Fitting a minibinder to an AsnC family regulator

A site where helix meets strand poses a mixed chemical problem: a binder has to cover greasy side chains while compensating any polar groups it takes away from water. Here that site belongs to an AsnC family transcriptional regulator from Umboniibacter, and the binder is a 63-residue protein with two helices. Every structure and binding effect described here is computed rather than measured.

The target sequence is: MSALDAVDGKILKLLGGDGRMTNKQLAAELGVAPSTALERVKRLEQSGVITGYRCEVDPHKLGAHLQVLVSILLNHHTRDSVMSFLSFLNDHEEVLTSFHTGGDYDVVAHVALADTSQLREWIFDTLTNHPEVKGVQTAVVFG

The starting binder is: SFYLRITEEEMERIDENFREIFRQLRRELERVEGDEEKQERIRQLRNILMNVQSQIGEAYDAQ

The two are predicted to dock like this:
């Protein structure tokens, strides 16, 4: 990856703060022509420095009032087994994000749930009842 | 900031919900007596939920 210059860095900071910023606004903030800003953003996207755009959503506003980090130990630690399990987790809307991790666990997932009743059901159906899950540790997210 | 602040009323409701959940899990363990694999899965679920209950209680006490 080529080194980013100061203009590229400012683009990433501005878009990181407001991904819906128009090209006109971005160019004005950068002090460049709109065509220059457009070309720079396109290059950052095509090179994979910008991997995508997404909206930030407050789970509480959607009725998901309980967030948990779950650390998951699997019976099989091969790359294929872990990647298969990550794919399985990512098919669940309750999973905001997940990671293959080092340390005492194989996977960490950030999960948003409506309440304690859904927590019970989701953990049982998704984790403790899963043949590949050996252990689960939880941490409630407070902020 | 997205920081959970738990009222006394909410804490009482959460405690009541966990008591009902644990009551249901105890009954389920009795229903599946003799099925060691199912009993182990339910015990794991219980332990996970006990840890969540404990963490919420600690956060409430620290407010």
């Amino acid at each position: 990856m080529s080194a980013l210059d100061a203009v590229d860095g400012k683009i990433l900071k501005l878009l990181g703060g407001d991904g819906r910023m128009t090209n006109k606004q971005l160019a004005a903030e950068l002090g460049v022509a709109p065509s220059t800003a457009l070309e720079r953003v396109k290059r950052l996207e095509q090179s994979g420095v910008i991997t995508g755009y997404r909206c930030e959503v407050d789970p509480h506003k959607l009725g998901a009032h309980l967030q948990v980090l779950v650390s998951i130990l699997l019976n099989h630690h091969t790359r294929d087994s872990v990647m298969s399990f990550l794919s399985f987790l990512n098919d669940h809307e309750e999973v905001l994000t997940s990671f293959h991790t080092g340390g005492d666990y194989d996977v960490v997932a950030h999960v948003a749930l409506a309440d304690t009743s859904q927590l019970r059901e989701w953990i049982f159906d998704t984790l403790t009842n899963h043949p590949e899950v050996k252990g689960v540790q939880t941490a409630v997210v407070f902020g | 900031s997205f920081y959970l602040r738990i009222t006394e009323e909410e804490m009482e409701r959460i405690d009541e919900n966990f008591r009902e959940i644990f009551r249901q899990l105890r009954r389920e363990l009795e229903r599946v007596e003799g099925d060691e694999e199912k009993q182990e899965r339910i015990r794991q679920l219980r332990n996970i939920l006990m840890n969540v209950q404990s963490q919420i209680g600690e956060a409430y006490d620290a407010q």

The first variant makes Q44->M in the binder's second helix, where glutamine rests against target T128. The predicted verdict is beneficial, and the substitution is carried forward. Methionine keeps that contact, and binder V52 now meets target T138. A nonpolar chain may suit the threonine's methyl group better than an amide does.

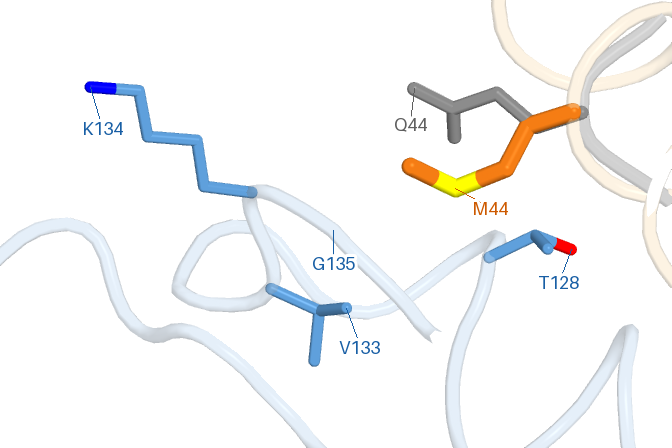
Q44->M with target T128, V133, K134 and G135, showing the old side chain in gray, the new in orange and target residues in blue. Only one of the repeated predictions is pictured each time, with dashes for its possible hydrogen bonds; a bond that most other predictions lack is treated as absent in the text.

Next come L45->M and A59->I in the same helix. L45 lies against target R120, I123 and F124, and A59 against F142. In the model, the pair disfavors binding. M45 trades R120 for T128, while I59 stays on F142. Branched leucine may fit this helical patch better, though either substitution could be responsible.

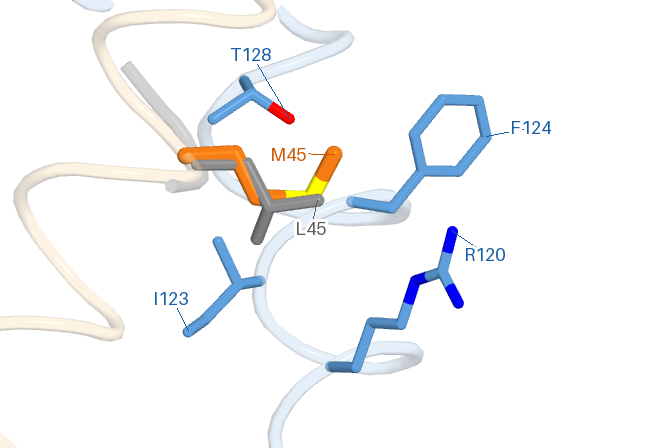
L45->M with target R120, I123, F124 and T128.

S1->L changes the binder's first residue, which grazes target G143, and V52->M changes one seated on L119, T138 and V140. These two enlargements weaken predicted binding. L1 finds no lasting partner. M52 reaches further, to target V68, while the binder's first helix rearranges its contacts, so the longer chain may be nudging the binder out of position.

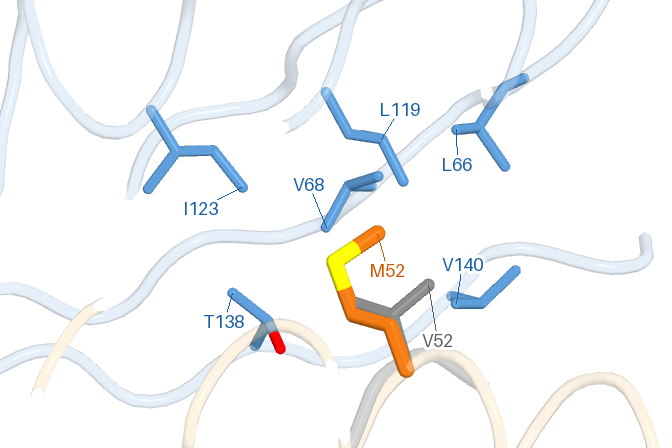
V52->M with target L66, V68, L119, I123, T138 and V140.

L49->A shortens a second-helix leucine that leans on target L119 and R120. With it, the binder is expected to hold less tightly. Alanine only brushes L119, and binder I21 and V52 lose their respective contacts with T116 and T138. Some contacts form elsewhere, but they probably cannot replace the hydrophobic surface that leucine buries.

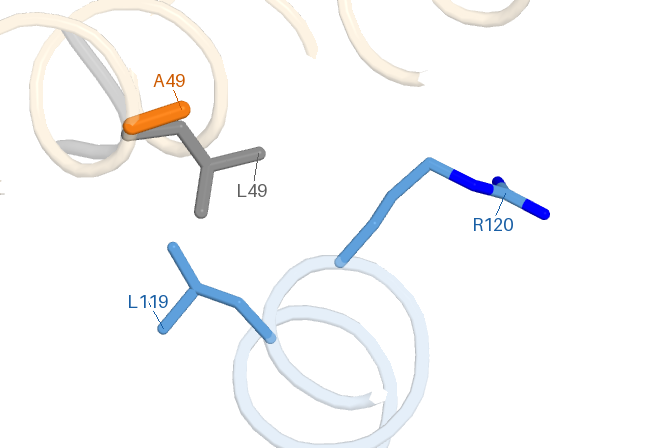
L49->A with target L119 and R120.

I48->M and A59->Y alter binder residues resting on target I123 and V136, and on F142, respectively. This variant is a weaker predicted binder than the best design so far. Both positions keep their partners, and binder R41 even gains a hydrogen bond to the V133 backbone, so the contacts do not explain the decline.

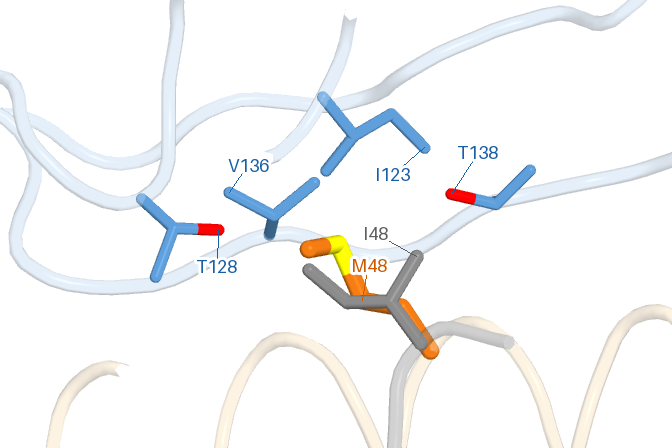
I48->M with target I123, T128, V136 and T138.

L4->V falls in the binder's opening loop, where L4 shares a backbone-to-backbone hydrogen bond with target F142. It comes with R41->L, at a second-helix arginine lying against T128 and N129. The computed verdict is strongly detrimental, and no reliable bound arrangement emerges. Leucine may be a poor neighbor for those polar residues, but the loop substitution could also contribute.

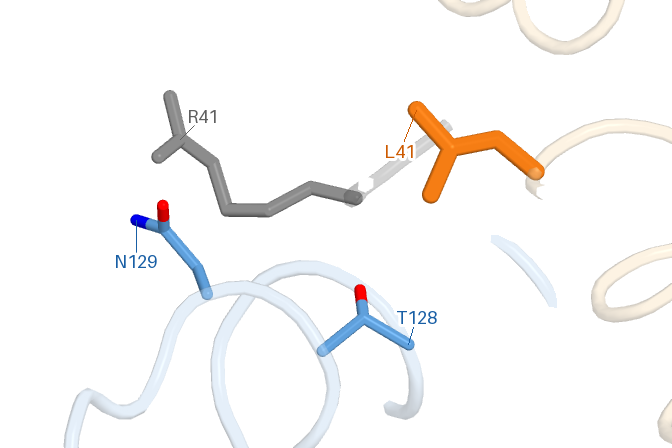
R41->L with target T128 and N129, the variant overlaid on the earlier design's pose.

R41->K revisits that arginine beside target T128 and N129, together with L25->G at a first-helix residue that skims R120. Their modelled influence on binding is about neutral, and neither is kept. K41 touches its partners only lightly, G25 has no steady contact, and binder Q24 lets go of R120. Lysine's length and charge may be enough at position 41.

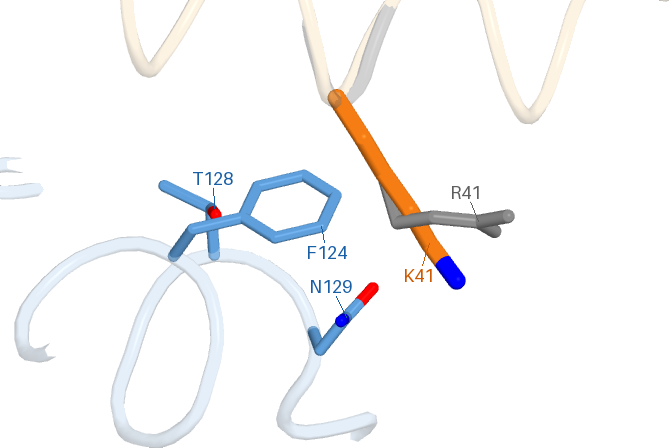
R41->K with target F124, T128 and N129.

L4->R changes the loop residue bonded to target F142, and Q55->G removes a second-helix side chain that rests on V140 and hydrogen-bonds to the backbone of T138 and V140. This double substitution greatly weakens predicted binding, leaving no trustworthy placement of the binder. Glycine cannot reach across to the strand and tends to destabilize helices, which makes it a plausible cause, although R4 is not excluded.

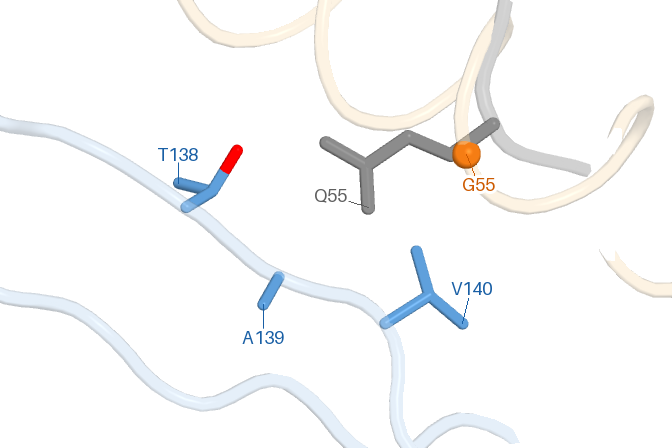
Q55->G with target T138, A139 and V140.

L4->M again alters the position next to target F142, while Q24->A removes a first-helix amide hydrogen-bonded to R120. With these, the binder is predicted to hold about as tightly, and the pair is not adopted. M4 just grazes F142 and A24 has no regular partner, but binder L45 gains T128 and Q55 gains A139. The two lost hydrogen bonds seem dispensable, or at least easily offset.

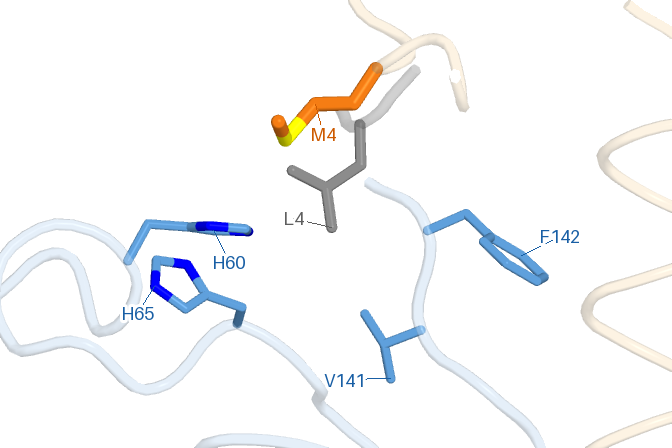
L4->M with target H60, H65, V141 and F142.

L45->R and Q55->H change the binder's leucine on target R120, I123 and F124 and its glutamine on the strand at T138 and V140. Against the best design so far, this is a far weaker binder in the prediction, with no dependable complex to inspect. Arginine would bring positive charge to a greasy patch beside R120, and histidine may miss the backbone groups glutamine reaches. Either could suffice.

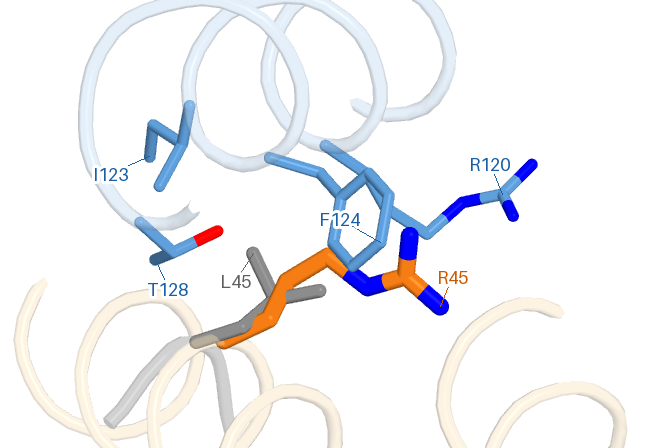
L45->R with target R120, I123, F124 and T128.

L49->Q puts an amide in place of the leucine on target L119 and R120. The predicted effect is severely detrimental, and the binder cannot be placed with confidence. This is a larger loss than with alanine, which suggests that burying an unpartnered polar group here costs more than leaving a gap.

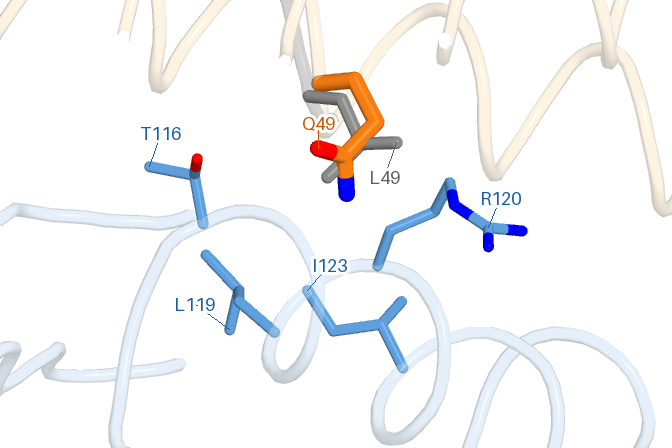
L49->Q with target T116, L119, R120 and I123.

Q55->S swaps the glutamine bonded to the backbone of target T138 and V140 for a shorter polar residue. The substitution is computed to disfavor binding. Serine still touches V140 but makes neither hydrogen bond, and binder V52 loses its V140 contact. Polarity alone seems insufficient when the side chain cannot span the distance to the strand.

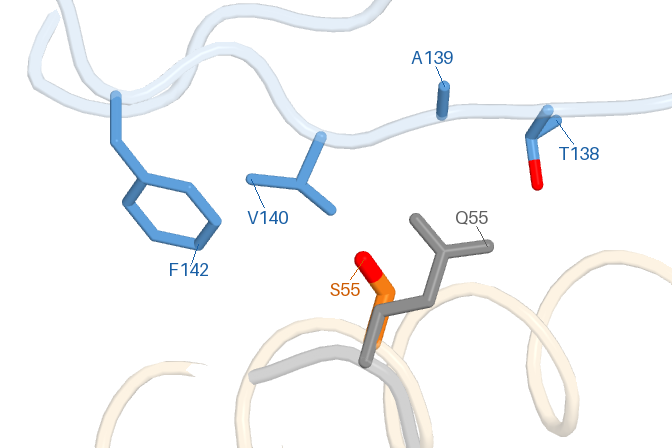
Q55->S with target T138, A139, V140 and F142.

I14->L changes a first-helix residue that brushes target T116, and L49->F puts a ring where leucine meets L119 and R120. This hydrophobic pair sharply weakens predicted binding. L14 remains marginal, and F49 adds T116 to its partners, but binder V52 comes away from L119 and T138. The ring may prop the helix off the target, though it is not tested alone.

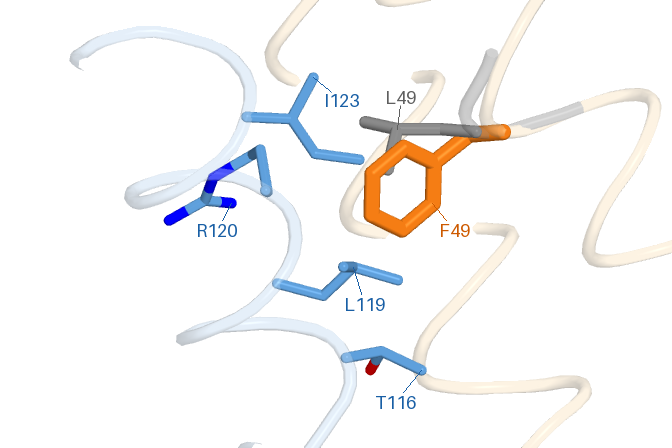
L49->F with target T116, L119, R120 and I123.

L4->S and V52->I change the loop residue bonded to target F142 and the valine on L119, T138 and V140. With both, the binder is expected to bind more tightly, and this becomes the best design so far. S4 has no steady contact, I52 keeps valine's partners, and binder Q55 gains A139. Isoleucine perhaps fills the space more snugly while keeping the branching that methionine lacks, but serine's share is unknown.

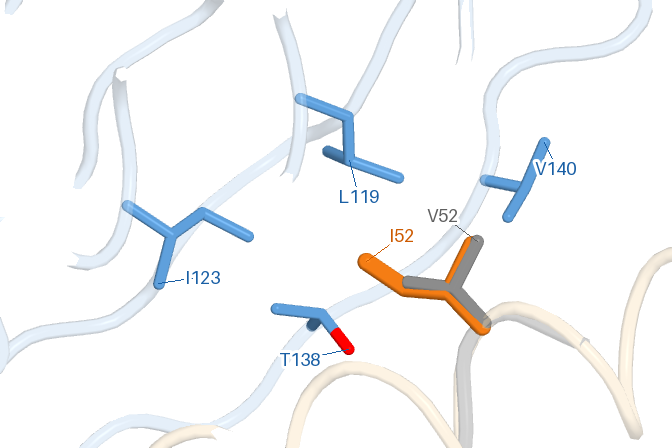
V52->I with target L119, I123, T138 and V140.

Y3->K replaces a loop tyrosine that lies on target H60 and F142 and bonds to the V141 backbone. Alongside it, F18->Y adds a hydroxyl to a first-helix ring on T116. The variant is modelled as a weaker binder than its parent. K3 only skims H60 and F142, Y18 stays on T116, and binder M44 loses V136. Lost aromatic packing or an awkwardly placed hydroxyl might account for it.

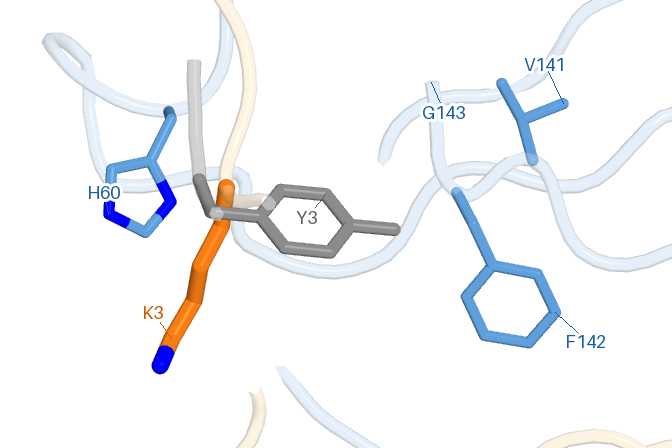
Y3->K with target H60, V141, F142 and G143.

N17->E and N51->D put an acid on each binder helix, where asparagines lightly touch target T116 and T138, respectively. The computed verdict is beneficial, and both are carried forward. E17 settles against T116 and hydrogen-bonds to it, while D51 and Q55 each gain a hydrogen bond to T138. Carboxylates are good acceptors for threonine hydroxyls, a likely explanation, though the two contributions cannot be separated.

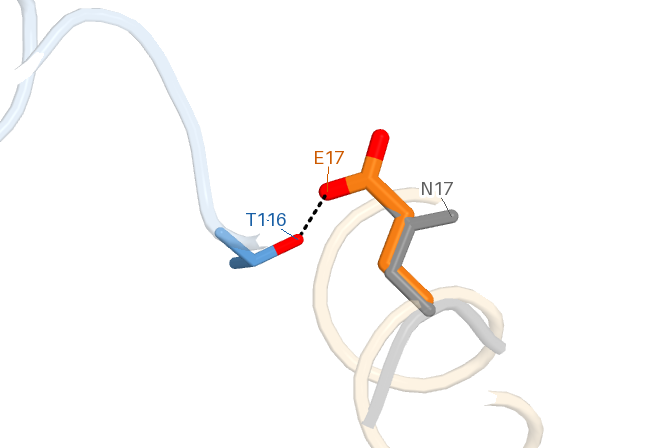
N17->E with target T116.

Y3->P removes the loop ring resting on target F142, and K38->M changes a second-helix lysine with no regular partner. Together they have a roughly neutral influence on predicted binding and are not retained. P3 loses touch with the target, while M38 reaches F124. The gain may balance the loss, or neither contact may matter much.

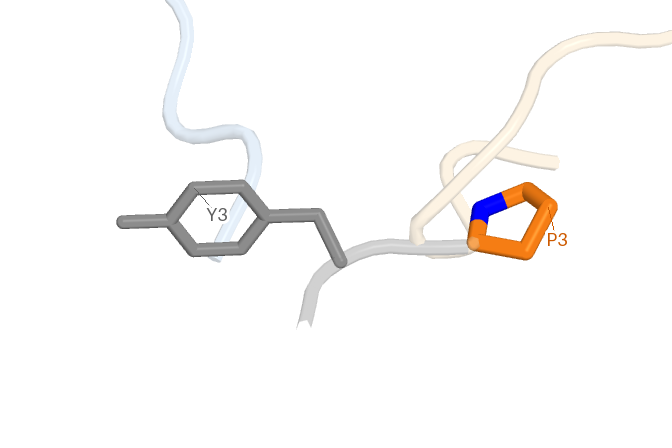
Y3->P, with the old binder overlaid on the new pose and no target residue near enough to draw.

Q55->E replaces the glutamine that now lies on target A139 and V140 and bonds to both the T138 side chain and the strand backbone. This amide-to-acid substitution weakens predicted binding. E55 keeps the packing and the V140 backbone bond, but neither it nor binder D51 now bonds to T138. Glutamate lacks the amide's hydrogen-bond donor and may also repel D51, one turn away.

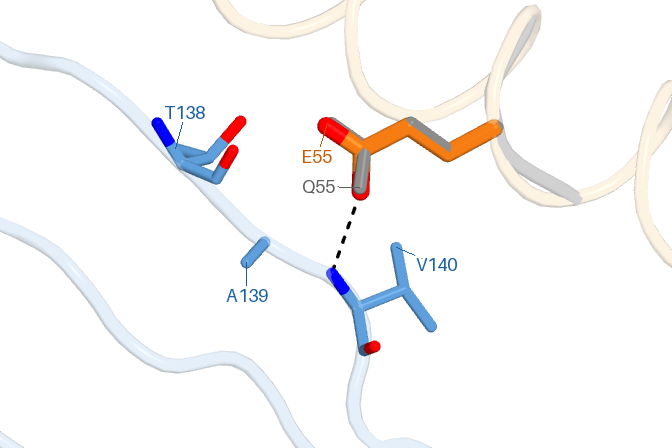
Q55->E with target T138, A139 and V140.

The best design overall carries L4->S, N17->E, Q44->M, N51->D and V52->I. It is predicted to bind far better than the starting design, with a confidently modelled interface.

Its sequence is: SFYSRITEEEMERIDEEFREIFRQLRRELERVEGDEEKQERIRMLRNILMDIQSQIGEAYDAQ

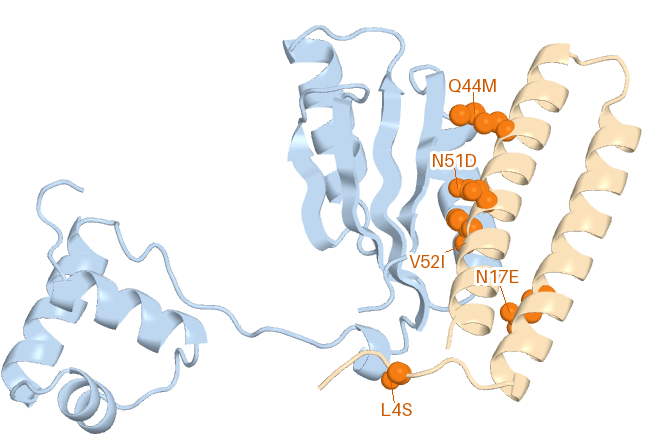
The final complex, with the target pale blue, the binder pale orange and side chains that differ from the start as orange spheres.

The predictions favor a binder whose second helix lays a closely fitted hydrophobic face across the target's helix and strand. That means methionine at 44 against T128, G135 and V136, leucine at 45 on I123 and F124, isoleucine at 48 on I123 and V136, leucine at 49 on L119 and R120, and isoleucine at 52 among L119, T138 and V140. Single substitutions support the choices at 44 and 49, while the others rest on pairs.

Around that face, the models prefer glutamine at binder position 55, long enough to reach the target's backbone and able both to donate and to accept hydrogen bonds. They also favor the pair of acids at 17 and 51 facing target T116 and T138, and perhaps a long basic residue at 41. Binder positions 4, 24 and 25 look more forgiving. They argue against a small or polar residue at 49, a short or acidic one at 55 and, less certainly, an aromatic ring at 49 or a positive charge at 45.